# Fitting a minibinder to an Mce-associated membrane protein

How does a small protein cover a greasy surface that has charges around its rim? On this Mce-associated membrane protein from Nocardiaceae, helices and strands present leucines, valines and phenylalanines beside acidic residues and an arginine. An 83-residue minibinder has to accommodate both kinds of chemistry. All structures and binding outcomes here are computed, not measured.

Target sequence: MAAGVLGVKAFSDWQTTEAAAARDVAILDAAAQMATNLVSLGHQSVDEDLEKISDGTTGPIHDQLSASVLGFVDVLNEGQVESTGEVKSAGIVDSTDDHATVLAAVTSTVKNTEAPDGEIRVYRMKMTLDLVEGRWLVSNVEFVA

Starting binder: MSRKRYPMTPIRRGLLRFVRNYLREHGGEMSEEEREILREAIRMLEDPYASPREIKRALREAVERGVINLAPSRAIFEIALPN

Each variant is built on and compared with the template, the best design so far.

## Helix 1 and the rim of the site

Does Pro10Lys + Lys56Glu + Glu78Leu compromise binding? Yes, severely, by prediction. In the template, binder Pro10 rests against target Glu78, Lys56 sits near the like-charged target Arg121, and the binder's own Glu78 meets Arg121 and Tyr123. The new charges look complementary, yet the variant finds no reliable pose, leaving the cause unclear.

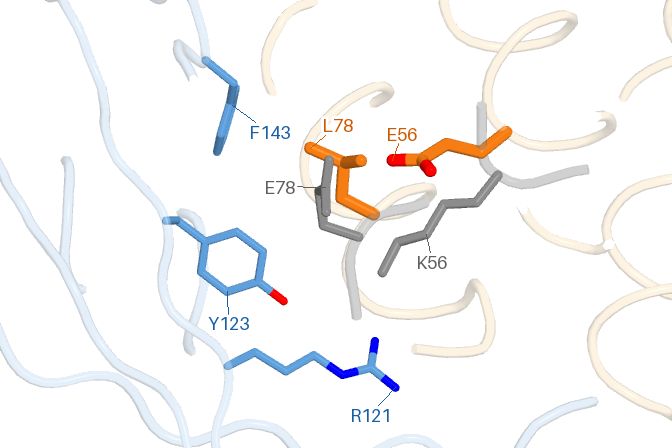
Binder Glu78Leu and Lys56Glu near target Arg121, Tyr123 and Phe143, with old side chains gray, new ones orange and target residues blue. Dashes in these pictures mark polar contacts in a single prediction; a bond that most other predictions lack is treated as absent in the text.

Weaker or stronger: the binder with Thr9His + Ile11Asn + Gly14Arg? Much weaker, the model says, with no dependable placement. Thr9 had hydrogen-bonded to target Glu114, while Ile11 lay against target Gly79, Asn112 and Glu114. Losing those contacts could hurt, as could a long arginine where glycine skimmed the target.

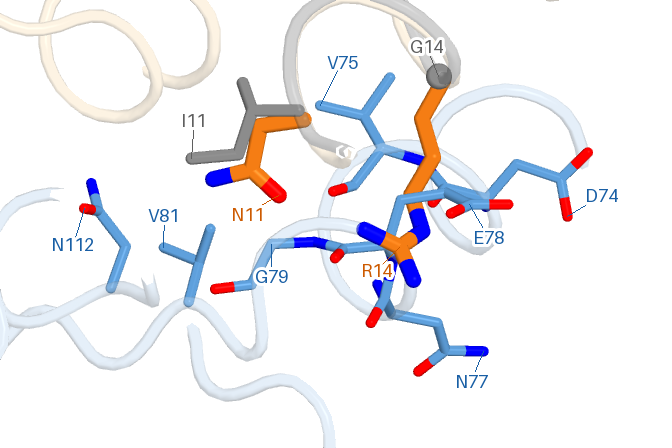
Ile11Asn and Gly14Arg, overlaid on the template's pose, near target Val75, Glu78, Gly79 and Asn112.

Is Gly14Ala + Asn69Gln likely to gain or lose affinity? Likely neither, so the template stays. The new methyl in helix 1 meets target Asp74, Val75 and Glu78, and Gln69 hydrogen-bonds to target Gln64. Binder Ala75 loses target Leu38, which may offset those gains.

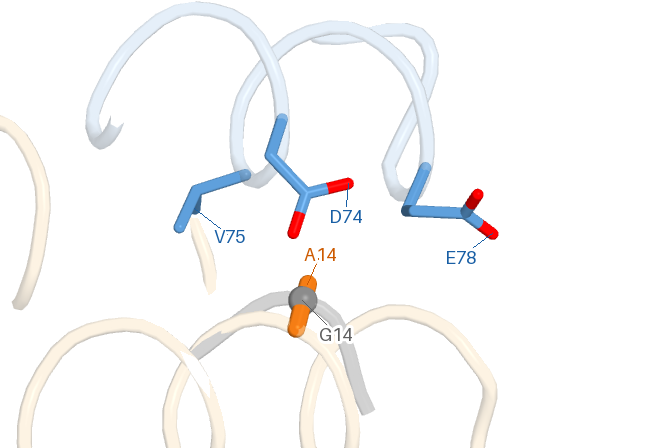
Gly14Ala beside target Asp74, Val75 and Glu78.

Is the Gly14Asn + Leu15Gln variant a stronger binder? No, it is predicted to be far weaker, and its position on the target is uncertain. Leu15 had covered target Val75, which Gly14 grazed. Polar amides are plausibly poor partners for that nonpolar side chain.

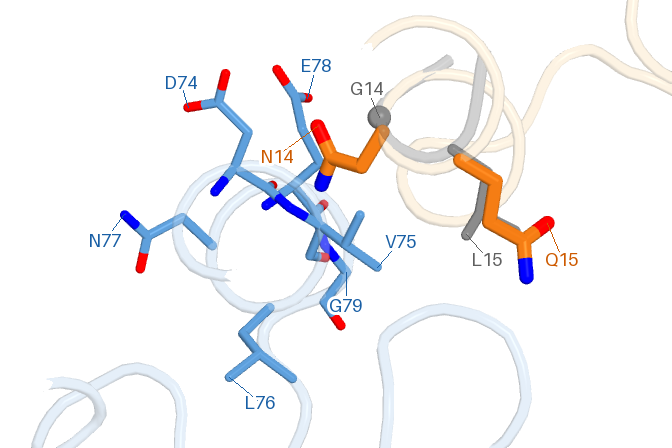
Gly14Asn and Leu15Gln, overlaid on the template's pose, near target Asp74, Val75 and Glu78.

Could Ile11Phe + Asn83Ser weaken the interaction? Yes, it likely does. The binder's terminal Asn83 only brushed target Arg121, whereas Ile11 was well seated by target Gly79 and Asn112. A ring may fit poorly there, though no trustworthy pose emerges to show it.

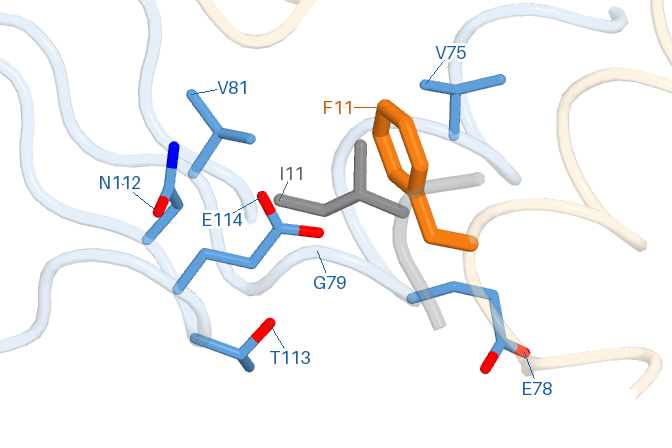
Ile11Phe near target Gly79, Asn112 and Glu114.

## Helix 4 and its neighbors

Does Ala71Val + Pro72Leu compromise binding? It doesn't; predicted binding strengthens, and this becomes the template. At the start of helix 4, Val71 keeps alanine's contact with target Ile61, adds Val141 and makes a backbone hydrogen bond to Gln64. Leu72 inherits proline's target partners, Leu50, Leu65 and Phe72. Together, the larger aliphatic side chains probably fill this hydrophobic patch better.

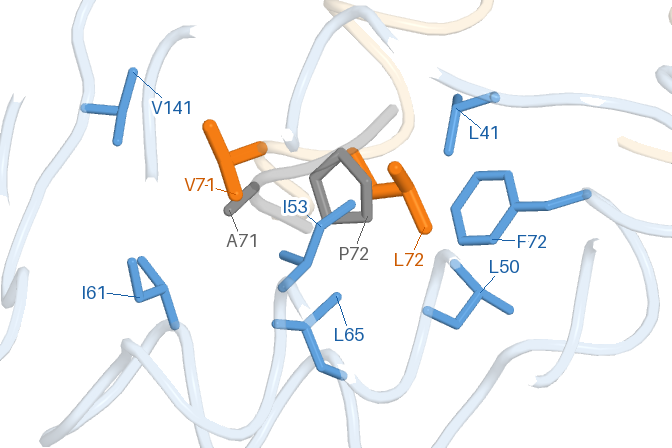
Ala71Val and Pro72Leu among target Leu50, Ile61, Leu65, Phe72 and Val141.

Weaker or stronger: the binder with Pro10Tyr + Ile79Trp + Asn83Gln? Weaker, as modelled. Tyr10 still meets target Glu78, and Gln83 engages target Ile120 and Arg121. Trp79 keeps isoleucine's target partners, Leu41, Ser83 and Val110, and adds Val39, Val81 and Tyr123. But binder Leu72 loses target Leu50, and backbone hydrogen bonds to Gln64 disappear. Bulk at one end of helix 4 may unseat the other.

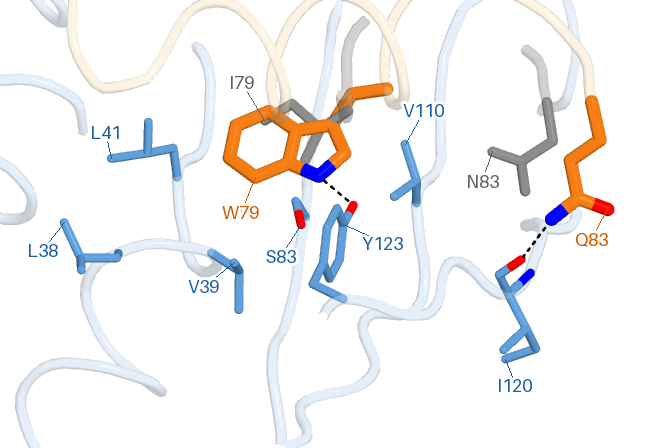
Ile79Trp and Asn83Gln with target Leu41, Val110, Ile120 and Tyr123.

Is Asn69Gln + Leu70Ser likely to gain or lose affinity? Likely to gain, and both changes carry forward. The loop before helix 4 actually touches less: residue 69 loses its backbone hydrogen bond to target Gln64, and Ser70 keeps Gln64 but gives up target Phe72. Meanwhile, binder Val71 reaches target Leu38 and Phe143, suggesting that a slimmer loop lets the helix settle.

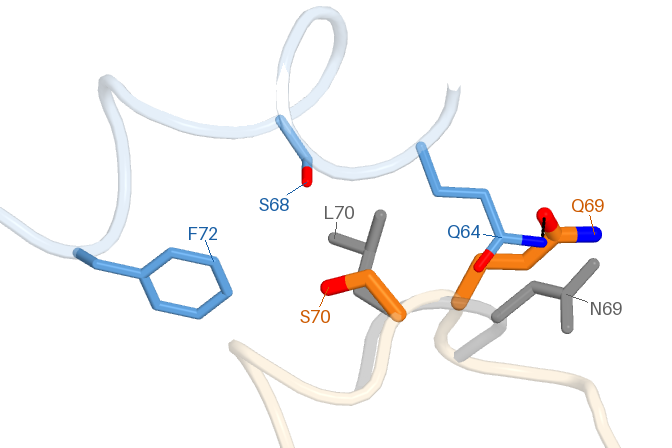
Leu70Ser and Asn69Gln beside target Gln64, Ser68 and Phe72.

Is the Ile11His + Leu72Phe variant a stronger binder? No, it is expected to be much weaker. The new ring at 72 adds target Leu41 and Ile53, but binder Val71 loses target Leu38. His11 abandons target Gly79 and Asn112, and binder Thr9 loses its hydrogen bond to Glu114. A loosened helix 1 could outweigh the extra hydrophobic contact.

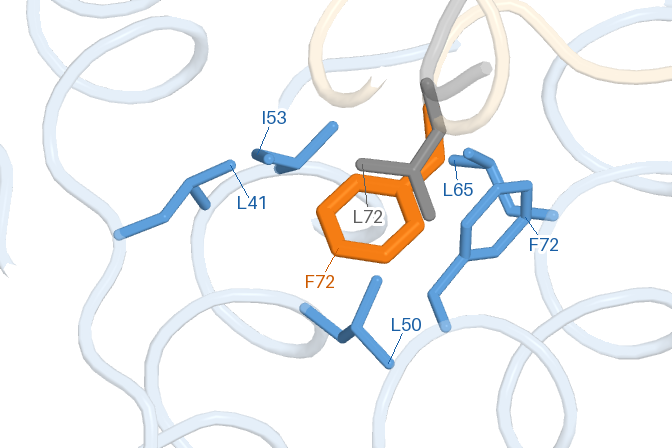
Leu72Phe among target Leu41, Leu50, Ile53, Leu65 and Phe72.

Could Leu15Ile + Phe18Tyr + Glu78Asp weaken the interaction? Yes, it likely does, conservative as the changes look. Ile15 keeps target Val75, and Tyr18 keeps target Gly71 and Phe72. The shorter Asp78 gains a backbone hydrogen bond to target Arg121 but misses Phe143. Binder Leu72 and Ile79 also lose target Phe72 and Leu41, respectively, hinting at a looser helix 4.

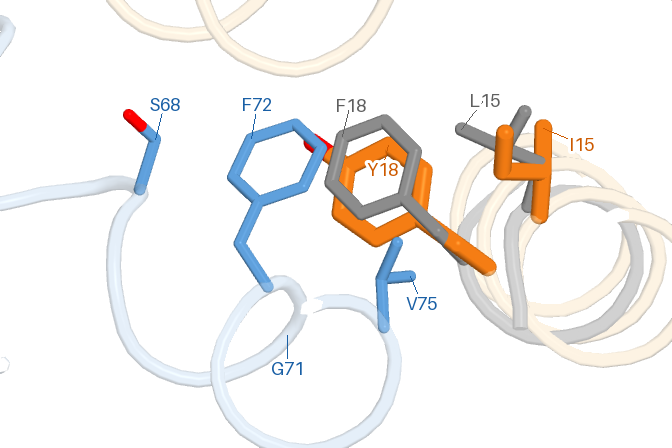
Phe18Tyr and Leu15Ile against target Gly71, Phe72 and Val75.

Does Leu72Asp + Ala80Ile + Leu81Glu compromise binding? Yes, the prediction falls steeply, and the pose shifts. Asp72 retains only target Leu65, and Glu81 loses the backbone hydrogen bond to target Arg121, although Ile80 picks up target Phe72 and Val75. Putting a carboxylate in a hydrophobic patch is the likeliest cost.

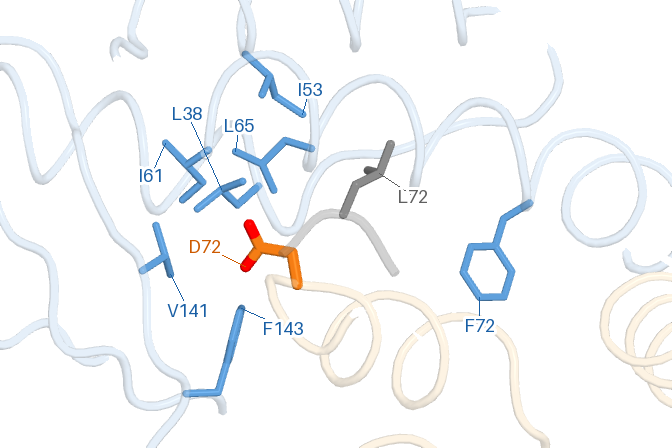
Leu72Asp near target Ile53, Leu65 and Phe72.

## Along both contact helices

Weaker or stronger: the binder with Met1Leu + Ala75Ser? Neither, by prediction, and the template stands. Residue 1 has no lasting target contact either way. In helix 4, Ala75 only grazed target Leu38 and Phe143, while serine hydrogen-bonds to the Leu38 backbone. Binder Ser70 loses target Gln64, perhaps cancelling the benefit.

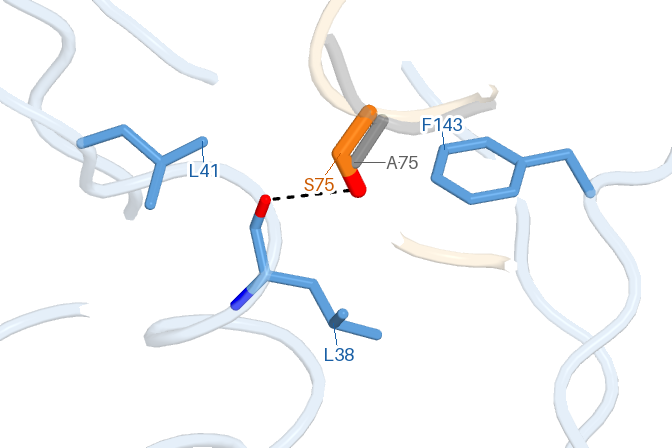
Ala75Ser near target Leu38, Leu41 and Phe143.

Is Ile11Leu + Leu72Tyr likely to gain or lose affinity? Likely to lose. Leu11 preserves isoleucine's contacts and adds a backbone hydrogen bond to target Thr113, while Tyr72 adds target Ile53. However, binder Val71 loses target Phe143, and Ile76 loses target Leu41. As with phenylalanine, a ring at 72 may push its neighbors out of place.

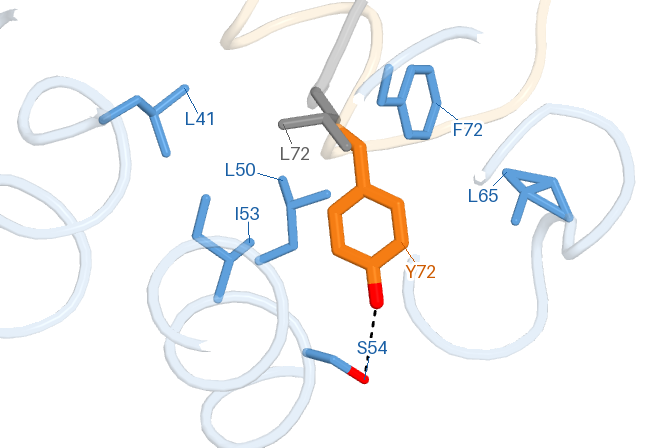
Leu72Tyr among target Leu50, Ile53, Leu65 and Phe72.

Is the Arg74Phe + Pro82Ala variant a stronger binder? No, its computed binding is far weaker. Phe74 lies against target Phe143 just as arginine did, and residue 82 in the tail remains marginal. Binder Glu78 loses target Phe143 and Ser70 loses Gln64, but these small shifts hardly explain so large a drop.

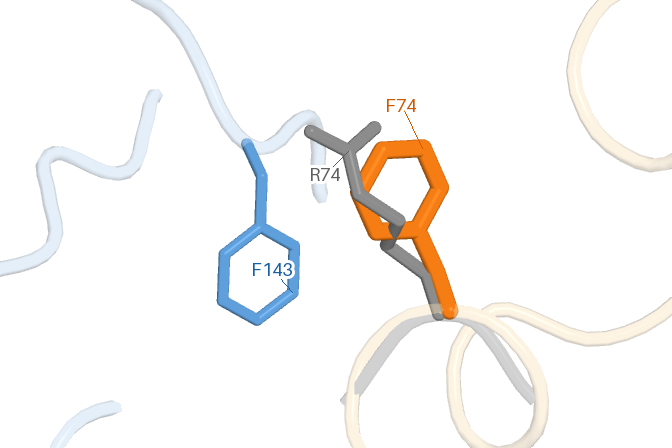
Arg74Phe beside target Phe143.

Could Gly14Asn + Ile76Val weaken the interaction? Yes, likely by a lot. Ile76, in the middle of helix 4, spanned target Leu41, Phe72, Val75 and Leu76; valine reaches only Phe72, probably leaving a gap. Asn14 meets target Asp74, Val75 and Glu78, but binder Arg17 loses its salt bridge to that glutamate, so either change may contribute.

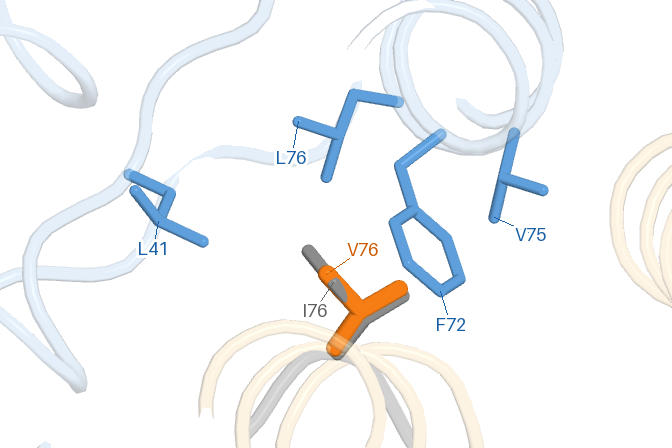
Ile76Val facing target Leu41, Phe72, Val75 and Leu76.

Does Pro10Ala + Ser70Asn + Glu78Leu compromise binding? Yes, badly, according to the model. Ala10 keeps target Glu78, Leu78 keeps target Tyr123 and Phe143, and Asn70 adds hydrogen bonds to target Gln64 and Ser68. Yet binder Val71, Ser73 and Ile76 lose target Phe143, Phe72 and Leu41, respectively. The new polar bonds may come at the expense of helix 4's fit.

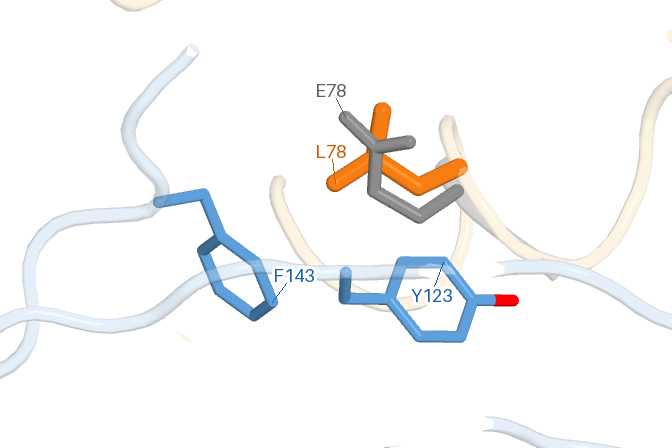
Glu78Leu against target Tyr123 and Phe143.

Weaker or stronger: the binder with Gln69Ala + Ser70Asp? Weaker, in the prediction. Residue 69 still only brushes target Gln64, while Asp70 adds a hydrogen bond to target Ser68. The same helix 4 contacts vanish as with Asn70, which supports the idea that a loop drawn toward Ser68 tugs the helix out of position.

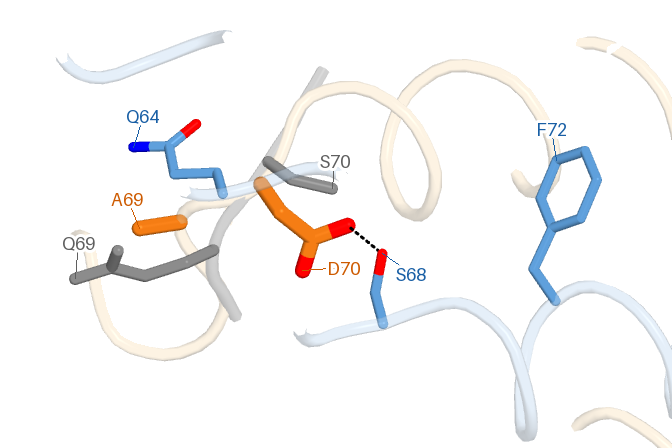
Ser70Asp and Gln69Ala near target Gln64, Ser68 and Phe72.

Is Met1Leu + Gly14Ala + Ala75Ser likely to gain or lose affinity? Likely to gain, and all three changes are kept. Leu1 makes no steady contact, Ser75 again bonds to the backbone of target Leu38, and Ala14 nestles against target Asp74, Val75 and Glu78. Met1Leu + Ala75Ser alone was neutral, so alanine makes the difference here, perhaps by filling a small gap and steadying helix 1. It brought no gain alongside Asn69Gln in the starting binder, so context appears to matter.

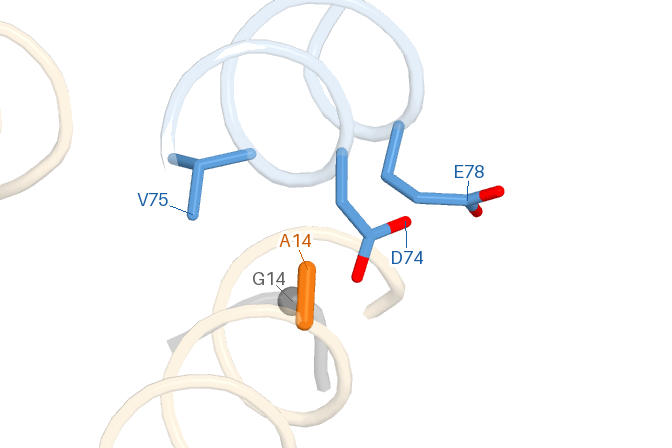
Gly14Ala against target Asp74, Val75 and Glu78.

## What this target wants

That last variant is the best overall, with a confidently modelled interface and predicted binding far better than the start's. It carries Met1Leu + Gly14Ala + Asn69Gln + Leu70Ser + Ala71Val + Pro72Leu + Ala75Ser.

Final binder: LSRKRYPMTPIRRALLRFVRNYLREHGGEMSEEEREILREAIRMLEDPYASPREIKRALREAVERGVIQSVLSRSIFEIALPN

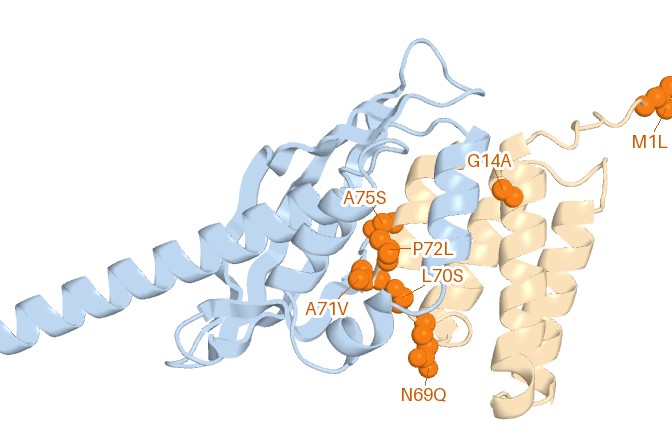
The final complex, with the target pale blue, the binder pale orange and side chains that differ from the start as orange spheres.

The predictions favor aliphatic side chains along binder helix 4: Val71 against target Leu38 and Val141, Leu72 and Ile76 around target Leu41 and Phe72, and Ile79 by target Val110. They favor a small serine at binder position 70 and accept another at 75, where it reaches the target's backbone. The best design also retains Arg74 and Glu78 over target Phe143.

On helix 1 and just before it, the favored set is Thr9 bonding to target Glu114, Ile11 by Gly79, a small Ala14 and nonpolar Leu15 over Val75, Arg17 pairing with Asp74, and Phe18 against Phe72.

Because changes came in groups, the warnings are tentative. The predictions argue against replacing binder Ile11, enlarging residue 14 beyond alanine, putting asparagine or aspartate at 70, placing a ring or charge at 72, shortening Ile76, or using tryptophan at 79. Extra contacts at one position seem worth little when they unseat the rest of the helix.